# Reading an antibody interface on DsrB

We start with an antibody Fv modelled against the protein DsrB from Pantoea.

Here is the target: MKVNDRVSVKTDGGPRRTGNILAMEPFNEGTMFLVALEDYPLGIWFFNETNQPDGIFVEPCQDS

And our starting design: VH: QVQLVQSGAEVKKPGSSVKVSCKASGYTFPYSMTSWVRQAPGQGLEYLGIIMPLVDLKNYNEKFKGRVTITADKSTSTAYMELSSLRSEDTAVYYCARDDRVGNTRWTRGGVWGQGTMVTVSS VL: DVVMTQSPLSLPVTLGQPASISCRSSQSLPPDPGLSNLYWFQQRPGQSPRRLIYEVSKRDSGVPDRFSGSGSGTDFTLKISRVEAEDVGVYYCMQGLKDPYTFGQGTKLEIK

Predicted complex (target, then binder):
Amino acid sequence: MKVNDRVSVKTDGGPRRTGNILAMEPFNEGTMFLVALEDYPLGIWFFNETNQPDGIFVEPCQDS
Amino acid sequence: QVQLVQSGAEVKKPGSSVKVSCKASGYTFPYSMTSWVRQAPGQGLEYLGIIMPLVDLKNYNEKFKGRVTITADKSTSTAYMELSSLRSEDTAVYYCARDDRVGNTRWTRGGVWGQGTMVTVSS
Amino acid sequence: DVVMTQSPLSLPVTLGQPASISCRSSQSLPPDPGLSNLYWFQQRPGQSPRRLIYEVSKRDSGVPDRFSGSGSGTDFTLKISRVEAEDVGVYYCMQGLKDPYTFGQGTKLEIK
């Protein structure tokens, strides 16, 4: 995944949303993604945890 | 230790401008959002705007009709807020704050506020 | 603008007793808990504000567990299970959904 990619994000108890990656910050334990959503244009941070499948919040959008 | 240190108090005349600085330490400044909030004497809090320095994304409270400008210098880890065409109603303590918006529970950056900068506009 | 309305505006409490502060938004905040932009701040006398709660119910680092947040839609609550002397100050809710972000009027918590 890279900046400007369209992504699907998992929310905490809500439906998945689509947005665009504005920024990425790597850590040893995973990657933070700043994702712009329709009603949050400055973005919200989501974290994908390394080696934790249930800790993956940001995924590439699949074309149908 | 994470902290935000603001520039000192200022006394200004109506119609002039003020630029308040906010120097960050103890964290990766460009990756965090910095917001600006003010508090008039004896009053509540009022939001001015926010910047995400890494990508230079900004948003302003339209109440200030283009009088506010928020910038950042990534090389010095410093955010700035400039308010122009000052009025006596702009007399307030001005705060900067780290204000990241986080959508999942496993990783968050804590909120932190600067000590405040008193700006007095003498009429 | 989204109007945030706090109740009560003045809250005298006996030490060791619970306290509850209400915040109502003029518009429904997102039903999505992980995207709810409802915050609580504490401002002790003579100090800068301090963030207590983000995303309705999540405590910031270093915030004692006697503070809890709850709510959804338009109605939100901050609770202090056992008030301590250090809890004296003004408490603000804030919404971060719609520009401009807006605060409630503040609730002054005092020890009676």

Every structure and binding effect here is computed, not measured. H: and L: mark the antibody's heavy and light chains, each numbered sequentially; unprefixed residues are the target's.

CDR-H3 lies along a target strand, where H:Arg101 and H:Gly103 form backbone hydrogen bonds with Trp45. H:Arg106 and H:Arg109 make salt bridges to Glu49 and Glu25. CDR-H2 covers Leu22, Leu34 and Leu42, while the light chain meets Thr11, Asp12 and Tyr40. This is our baseline until a variant beats it.

## The strand around Trp45

Take tryptophan in place of both H:Leu57 and H:Gly103, with leucine in place of H:Arg109. Predicted binding versus the baseline: weaker. The variant cannot be placed reliably, so crowding by the large rings is only a guess.

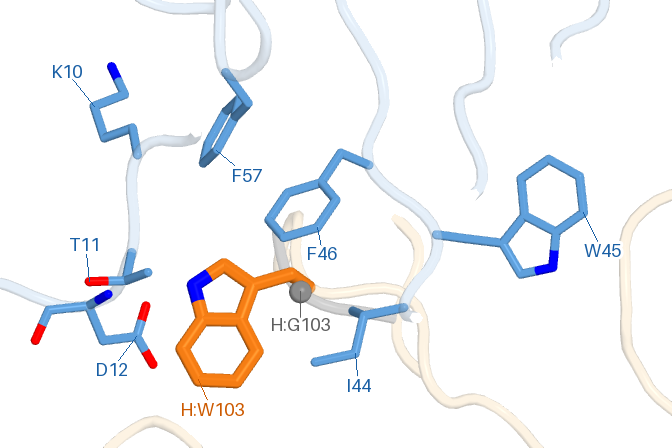
Tryptophan in place of H:Gly103 near Trp45 and Phe46, with old side chains gray, new ones orange and target residues blue. Here and below, any dashes link polar atoms that lie close in one sampled model; the text goes by what most predictions agree on, which may be fewer bonds.

Asparagine in place of H:Met33, isoleucine in place of H:Val102 and methionine in place of H:Asn104 appear to impair modelled binding. Packing on Leu42 fades, and the new methionine reaches Lys10 through Asp12 but cannot keep asparagine's hydrogen bond to the Phe47 backbone. Either loss may matter.

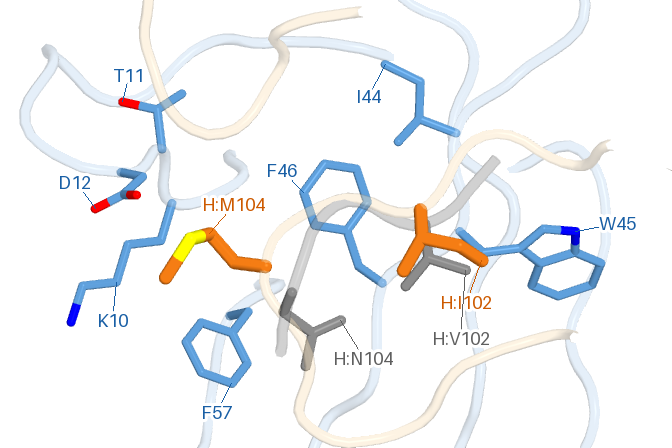
Methionine in place of H:Asn104 and isoleucine in place of H:Val102, near Trp45 and Phe57.

With lysine in place of both H:Val102 and H:Arg109, and arginine in place of H:Asn104, predicted affinity roughly equals the baseline's. The new arginine pairs with Asp12, perhaps offsetting lost bridges to Glu25 and Glu49 and lost backbone bonds to Trp45.

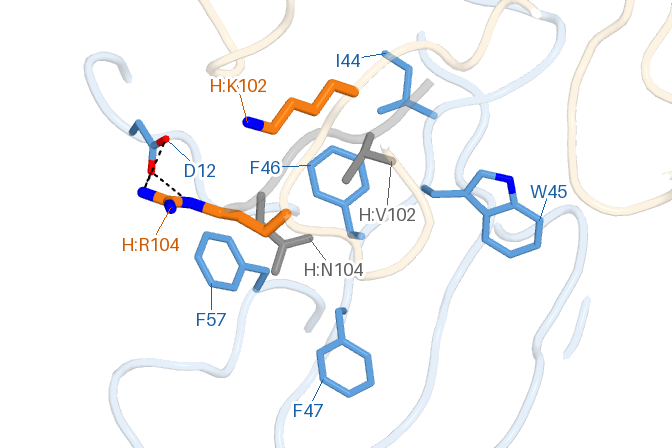
Arginine in place of H:Asn104 and lysine in place of H:Val102, near Asp12 and Ile44.

Now valine in place of H:Ile50, tyrosine in place of H:Arg101 and lysine in place of H:Arg109. Against the baseline, the prediction is far weaker. Those arginines held Ile44, Trp45 and Glu25, but without a trustworthy structure we cannot assign a cause.

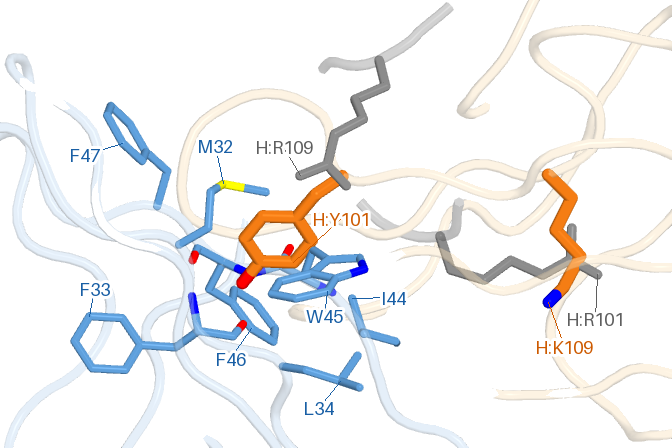
Tyrosine in place of H:Arg101 and lysine in place of H:Arg109, overlaid on the earlier pose near Trp45.

Leucine in place of H:Tyr31, with glycine in place of both H:Met33 and H:Trp107, is predicted to impair binding. The placement is uncertain, though glycine has no side chain to cover Leu42 or Phe47.

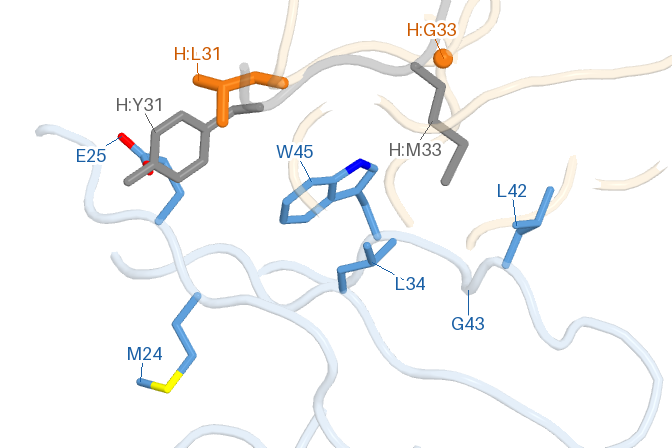
Leucine in place of H:Tyr31 and glycine in place of H:Met33, near Glu25, Leu42 and Trp45.

## Tyr40 and the phenylalanine patch

With isoleucine in place of both H:Val102 and L:Leu97, computed affinity about matches the baseline's. Both isoleucines only graze the target, and the Glu25 salt bridge disappears without evident net cost.

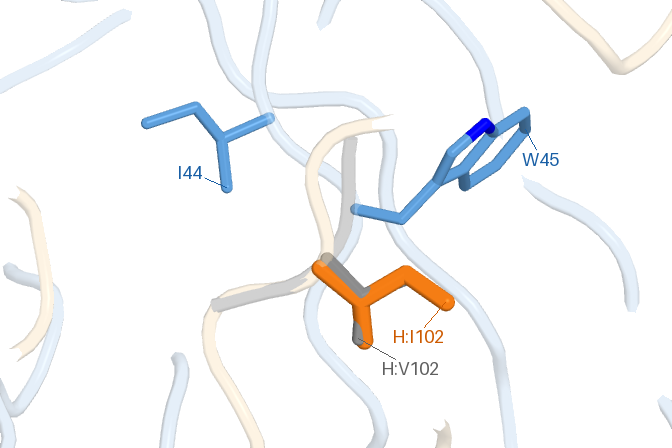
Isoleucine in place of H:Val102, beside Ile44 and Trp45.

Consider valine in place of H:Gly103, histidine in place of H:Gly111 and serine in place of L:Asn37. Predicted binding versus the baseline: stronger. Valine keeps the Trp45 backbone bond and adds hydrophobic packing against Ile44, Phe46 and Phe57. Histidine makes no lasting contact and serine only brushes Tyr40, so valine is a plausible contributor, though untested alone. We carry all three mutations forward.

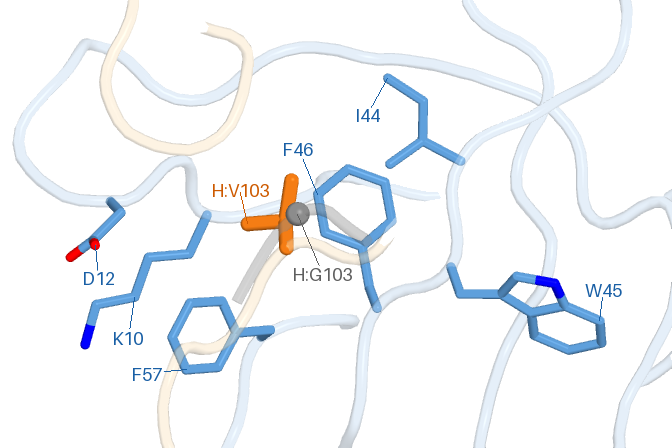
Valine in place of H:Gly103, among Ile44, Phe46 and Phe57.

Phenylalanine in place of H:Leu57, isoleucine in place of H:Arg101 and leucine in place of H:Asn104 appear to impair modelled binding severely. The old residues rested on Leu42, Tyr40, Ile44, Phe47 and Phe57; where their replacements sit is unclear. Both variants lacking H:Arg101 fare badly, hinting that it matters.

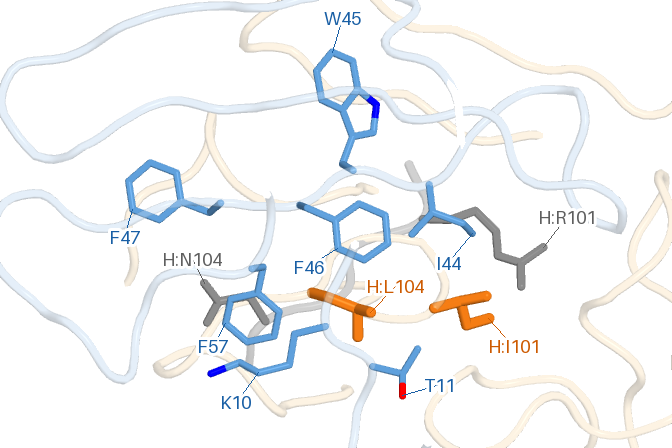
Leucine in place of H:Asn104 and isoleucine in place of H:Arg101, near Ile44 and Phe47.

With serine in place of H:Asn104 and asparagine in place of L:Pro30, predicted affinity exceeds the baseline's. Serine keeps Phe47 but releases Phe57, while H:Val103 gains a backbone bond with Phe47 and H:Thr105 bonds to the Asp54 backbone. Perhaps the smaller residue lets the loop settle; L:Asn30 makes no stable contact. This becomes our baseline.

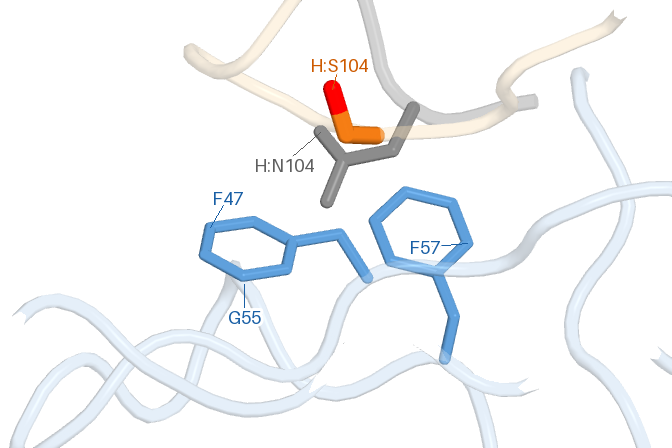
Serine in place of H:Asn104, near Phe47 and Phe57.

Next come three reversions: glycine in place of H:Val103, and asparagine in place of both H:Ser104 and L:Ser37. Against the baseline, the prediction is about equivalent. Valine's packing goes, but H:Asn104 takes over Phe46 and Phe57, suggesting two ways to cover this patch. We keep the baseline.

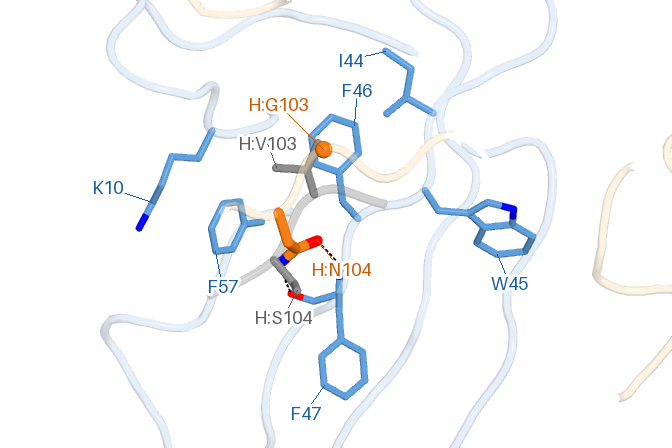
Glycine in place of H:Val103 and asparagine in place of H:Ser104, near Phe46 and Phe57.

## The loops bearing Asp39 and Asp12

Isoleucine in place of H:Leu54, lysine in place of H:Leu57 and arginine in place of L:Leu97 appear to improve modelled binding. Where leucine skimmed Tyr40, arginine forms a salt bridge with Asp39. Lysine retains Leu42 and adds Leu22, presumably through its hydrocarbon stem, while position H:54 still only grazes Ala23. Charge pairing and packing may both help, and all three mutations enter the baseline.

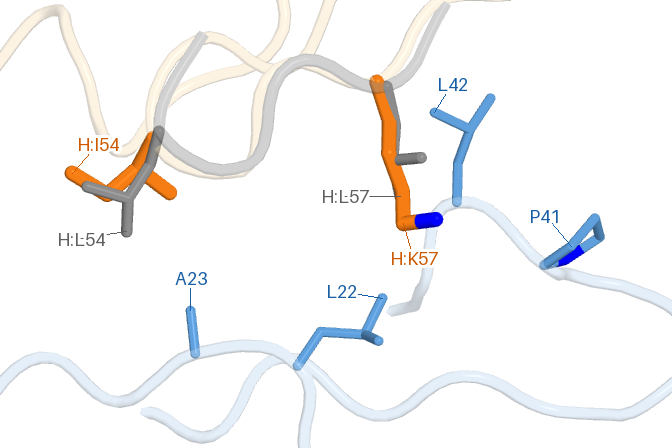
Lysine in place of H:Leu57 and isoleucine in place of H:Leu54, near Leu22, Ala23 and Leu42.

With aspartate in place of H:Lys58, asparagine in place of H:Asp100 and arginine in place of L:Gly34, predicted affinity trails far behind the baseline's. Position H:100 leaves Trp45, and L:34 trades its Asp12 backbone bond for packing on Asp12 and Phe57. Glycine may permit a backbone shape that larger residues resist.

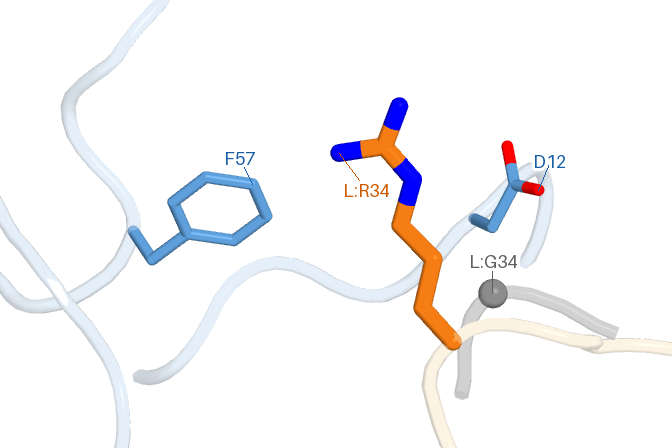
Arginine in place of L:Gly34 near Asp12 and Phe57, with the old binder overlaid on the new pose.

## CDR-H3 against Met32 and Trp45

Take glycine in place of both H:Val102 and H:Val103, with asparagine in place of L:Lys58. Computed binding versus the baseline: far weaker. The valines' hydrophobic packing and backbone bonds vanish, as does lysine's salt bridge to Asp12. Adjacent glycines may leave the loop too flexible.

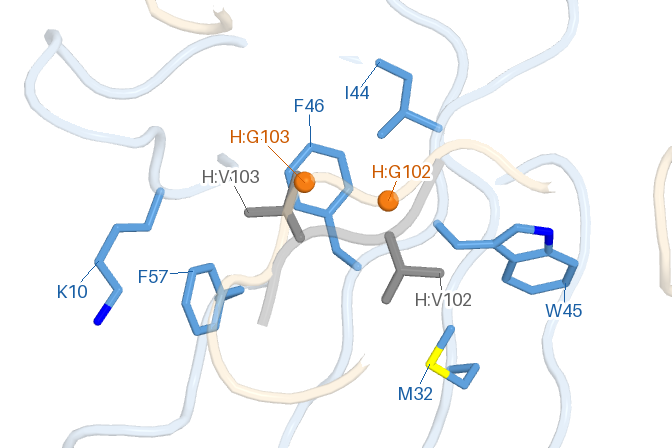
Glycine in place of H:Val102 and H:Val103, near Met32, Trp45 and Phe46.

Phenylalanine in place of H:Met52, leucine in place of H:Lys58 and methionine in place of H:Val102 are predicted to impair binding greatly. Positions H:52 and H:102 keep their partners, although H:Lys57 loses Leu22 and H:Ser104 loses Phe47. Other contacts form, so the size of the drop remains unexplained.

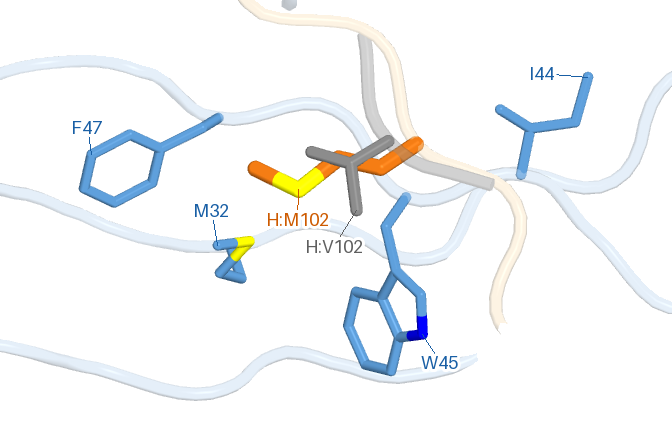
Methionine in place of H:Val102, near Met32, Trp45 and Phe47.

With alanine in place of H:Met33 and glycine in place of H:Val103, expected affinity trails the baseline's. Alanine falls short of Leu42, and glycine gives up the Phe47 backbone bond and phenylalanine packing. H:Ile50 and H:Ser104 fill in, apparently incompletely.

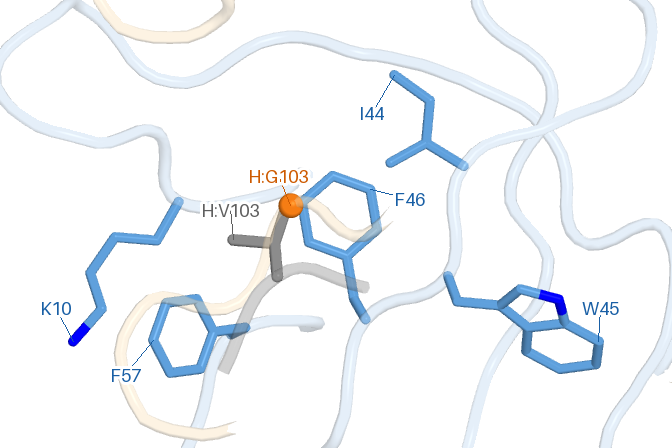
Glycine in place of H:Val103, near Phe46 and Phe57.

## Around Glu25 and Glu49

Now glycine in place of both H:Val103 and H:Arg109, with asparagine in place of H:Ser104. Against the baseline, the prediction is far weaker. The Glu25 bridge goes, and H:Asp100 and H:Val102 leave Trp45. The H:103 and H:104 pair was tolerated in another background, which casts suspicion on H:Gly109. Yet earlier variants lost that bridge without net cost, so loop loosening may matter more than charge.

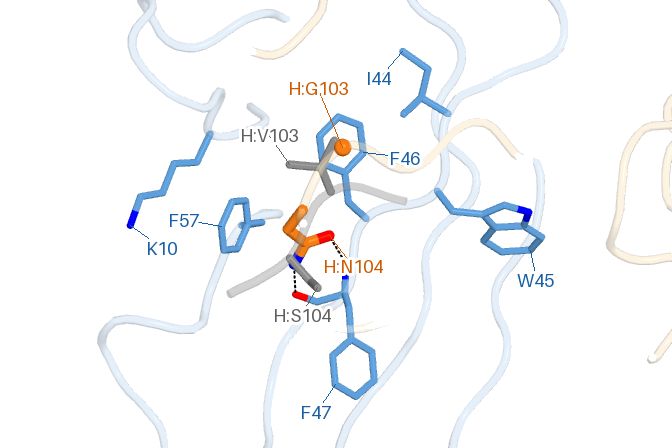
Glycine in place of H:Val103 and asparagine in place of H:Ser104, near Trp45 and Phe47.

Phenylalanine in place of H:Tyr31, threonine in place of H:Ile54 and glutamine in place of L:Gly34 appear to impair modelled binding. Phenylalanine preserves the ring's packing, but hydrogen bonds from H:31 to Trp45, L:34 to Asp12 and L:Ser37 to Tyr40 disappear. Again, replacing this glycine may disturb CDR-L1.

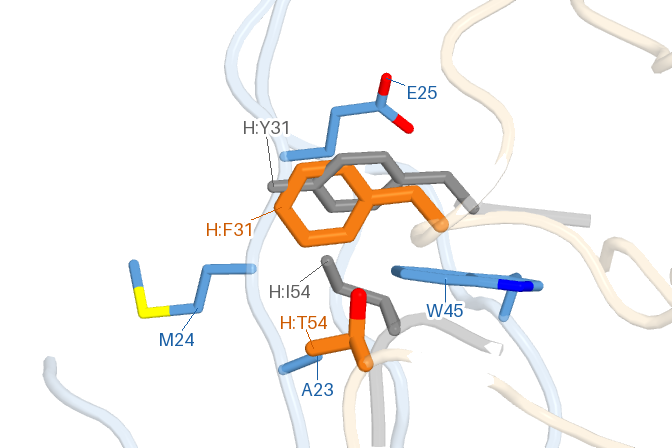
Phenylalanine in place of H:Tyr31 and threonine in place of H:Ile54, near Ala23, Glu25 and Trp45.

With tyrosine in place of H:Thr28, phenylalanine in place of H:Asn59 and serine in place of H:Arg106, predicted affinity falls far below the baseline's. Tyrosine finds no steady partner, and phenylalanine adds Pro41. Serine offers only a hydrogen bond to Glu49 where arginine bridged Glu49 and Asp54, plausibly a costly exchange.

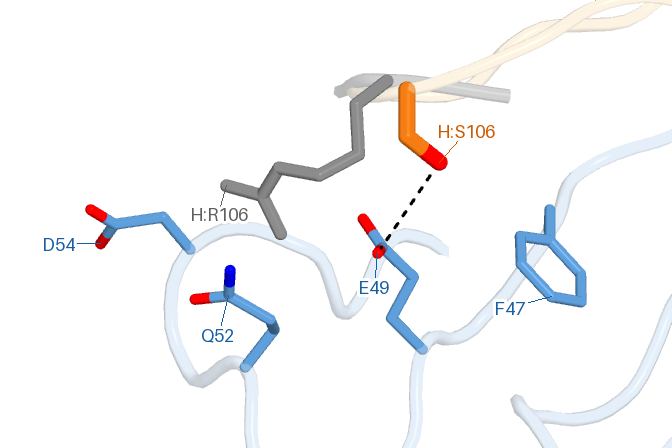
Serine in place of H:Arg106, near Glu49 and Asp54.

## The whole interface

Our best design is the baseline that acquired H:Ile54, H:Lys57 and L:Arg97 on top of H:Val103, H:Ser104, H:His111, L:Asn30 and L:Ser37. It is predicted to bind far better than the start, with a confidently modelled interface.

Here is its sequence: VH: QVQLVQSGAEVKKPGSSVKVSCKASGYTFPYSMTSWVRQAPGQGLEYLGIIMPIVDKKNYNEKFKGRVTITADKSTSTAYMELSSLRSEDTAVYYCARDDRVVSTRWTRGHVWGQGTMVTVSS VL: DVVMTQSPLSLPVTLGQPASISCRSSQSLNPDPGLSSLYWFQQRPGQSPRRLIYEVSKRDSGVPDRFSGSGSGTDFTLKISRVEAEDVGVYYCMQGRKDPYTFGQGTKLEIK

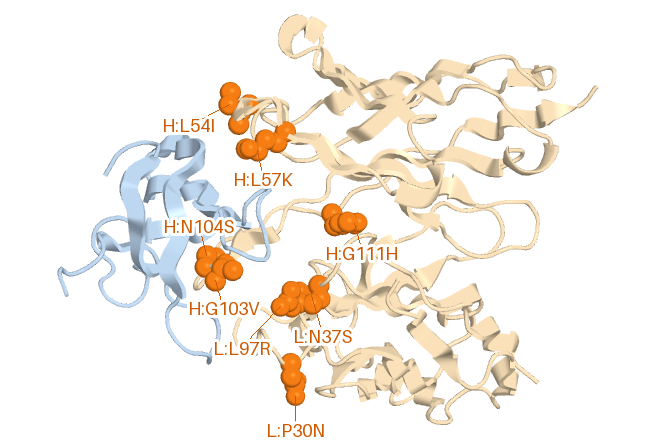
The final complex, with the target pale blue, the binder pale orange and mutated side chains as orange spheres.

So what does DsrB want? Because the mutations come in groups, our answers are inferences. The predictions favor a CDR-H3 whose backbone pairs with Trp45 and Phe47, with arginine at H:101, compact hydrophobic valines at H:102 and H:103, and a small polar residue at H:104. Glycine at H:103 can serve alongside H:Asn104, though not in every background.

Around that core, they favor positive charges facing the target's acids: H:Arg106 at Glu49 and Asp54, L:Arg97 at Asp39, L:Lys58 at Asp12 and, less certainly, H:Arg109 at Glu25. They also favor H:Tyr31 against Trp45, and long, flexible side chains at H:33, H:52 and H:57 over the target's leucines. They disfavor variants that replace L:Gly34, shorten H:Met33, remove H:Arg101 or H:Arg106, or add several glycines to CDR-H3.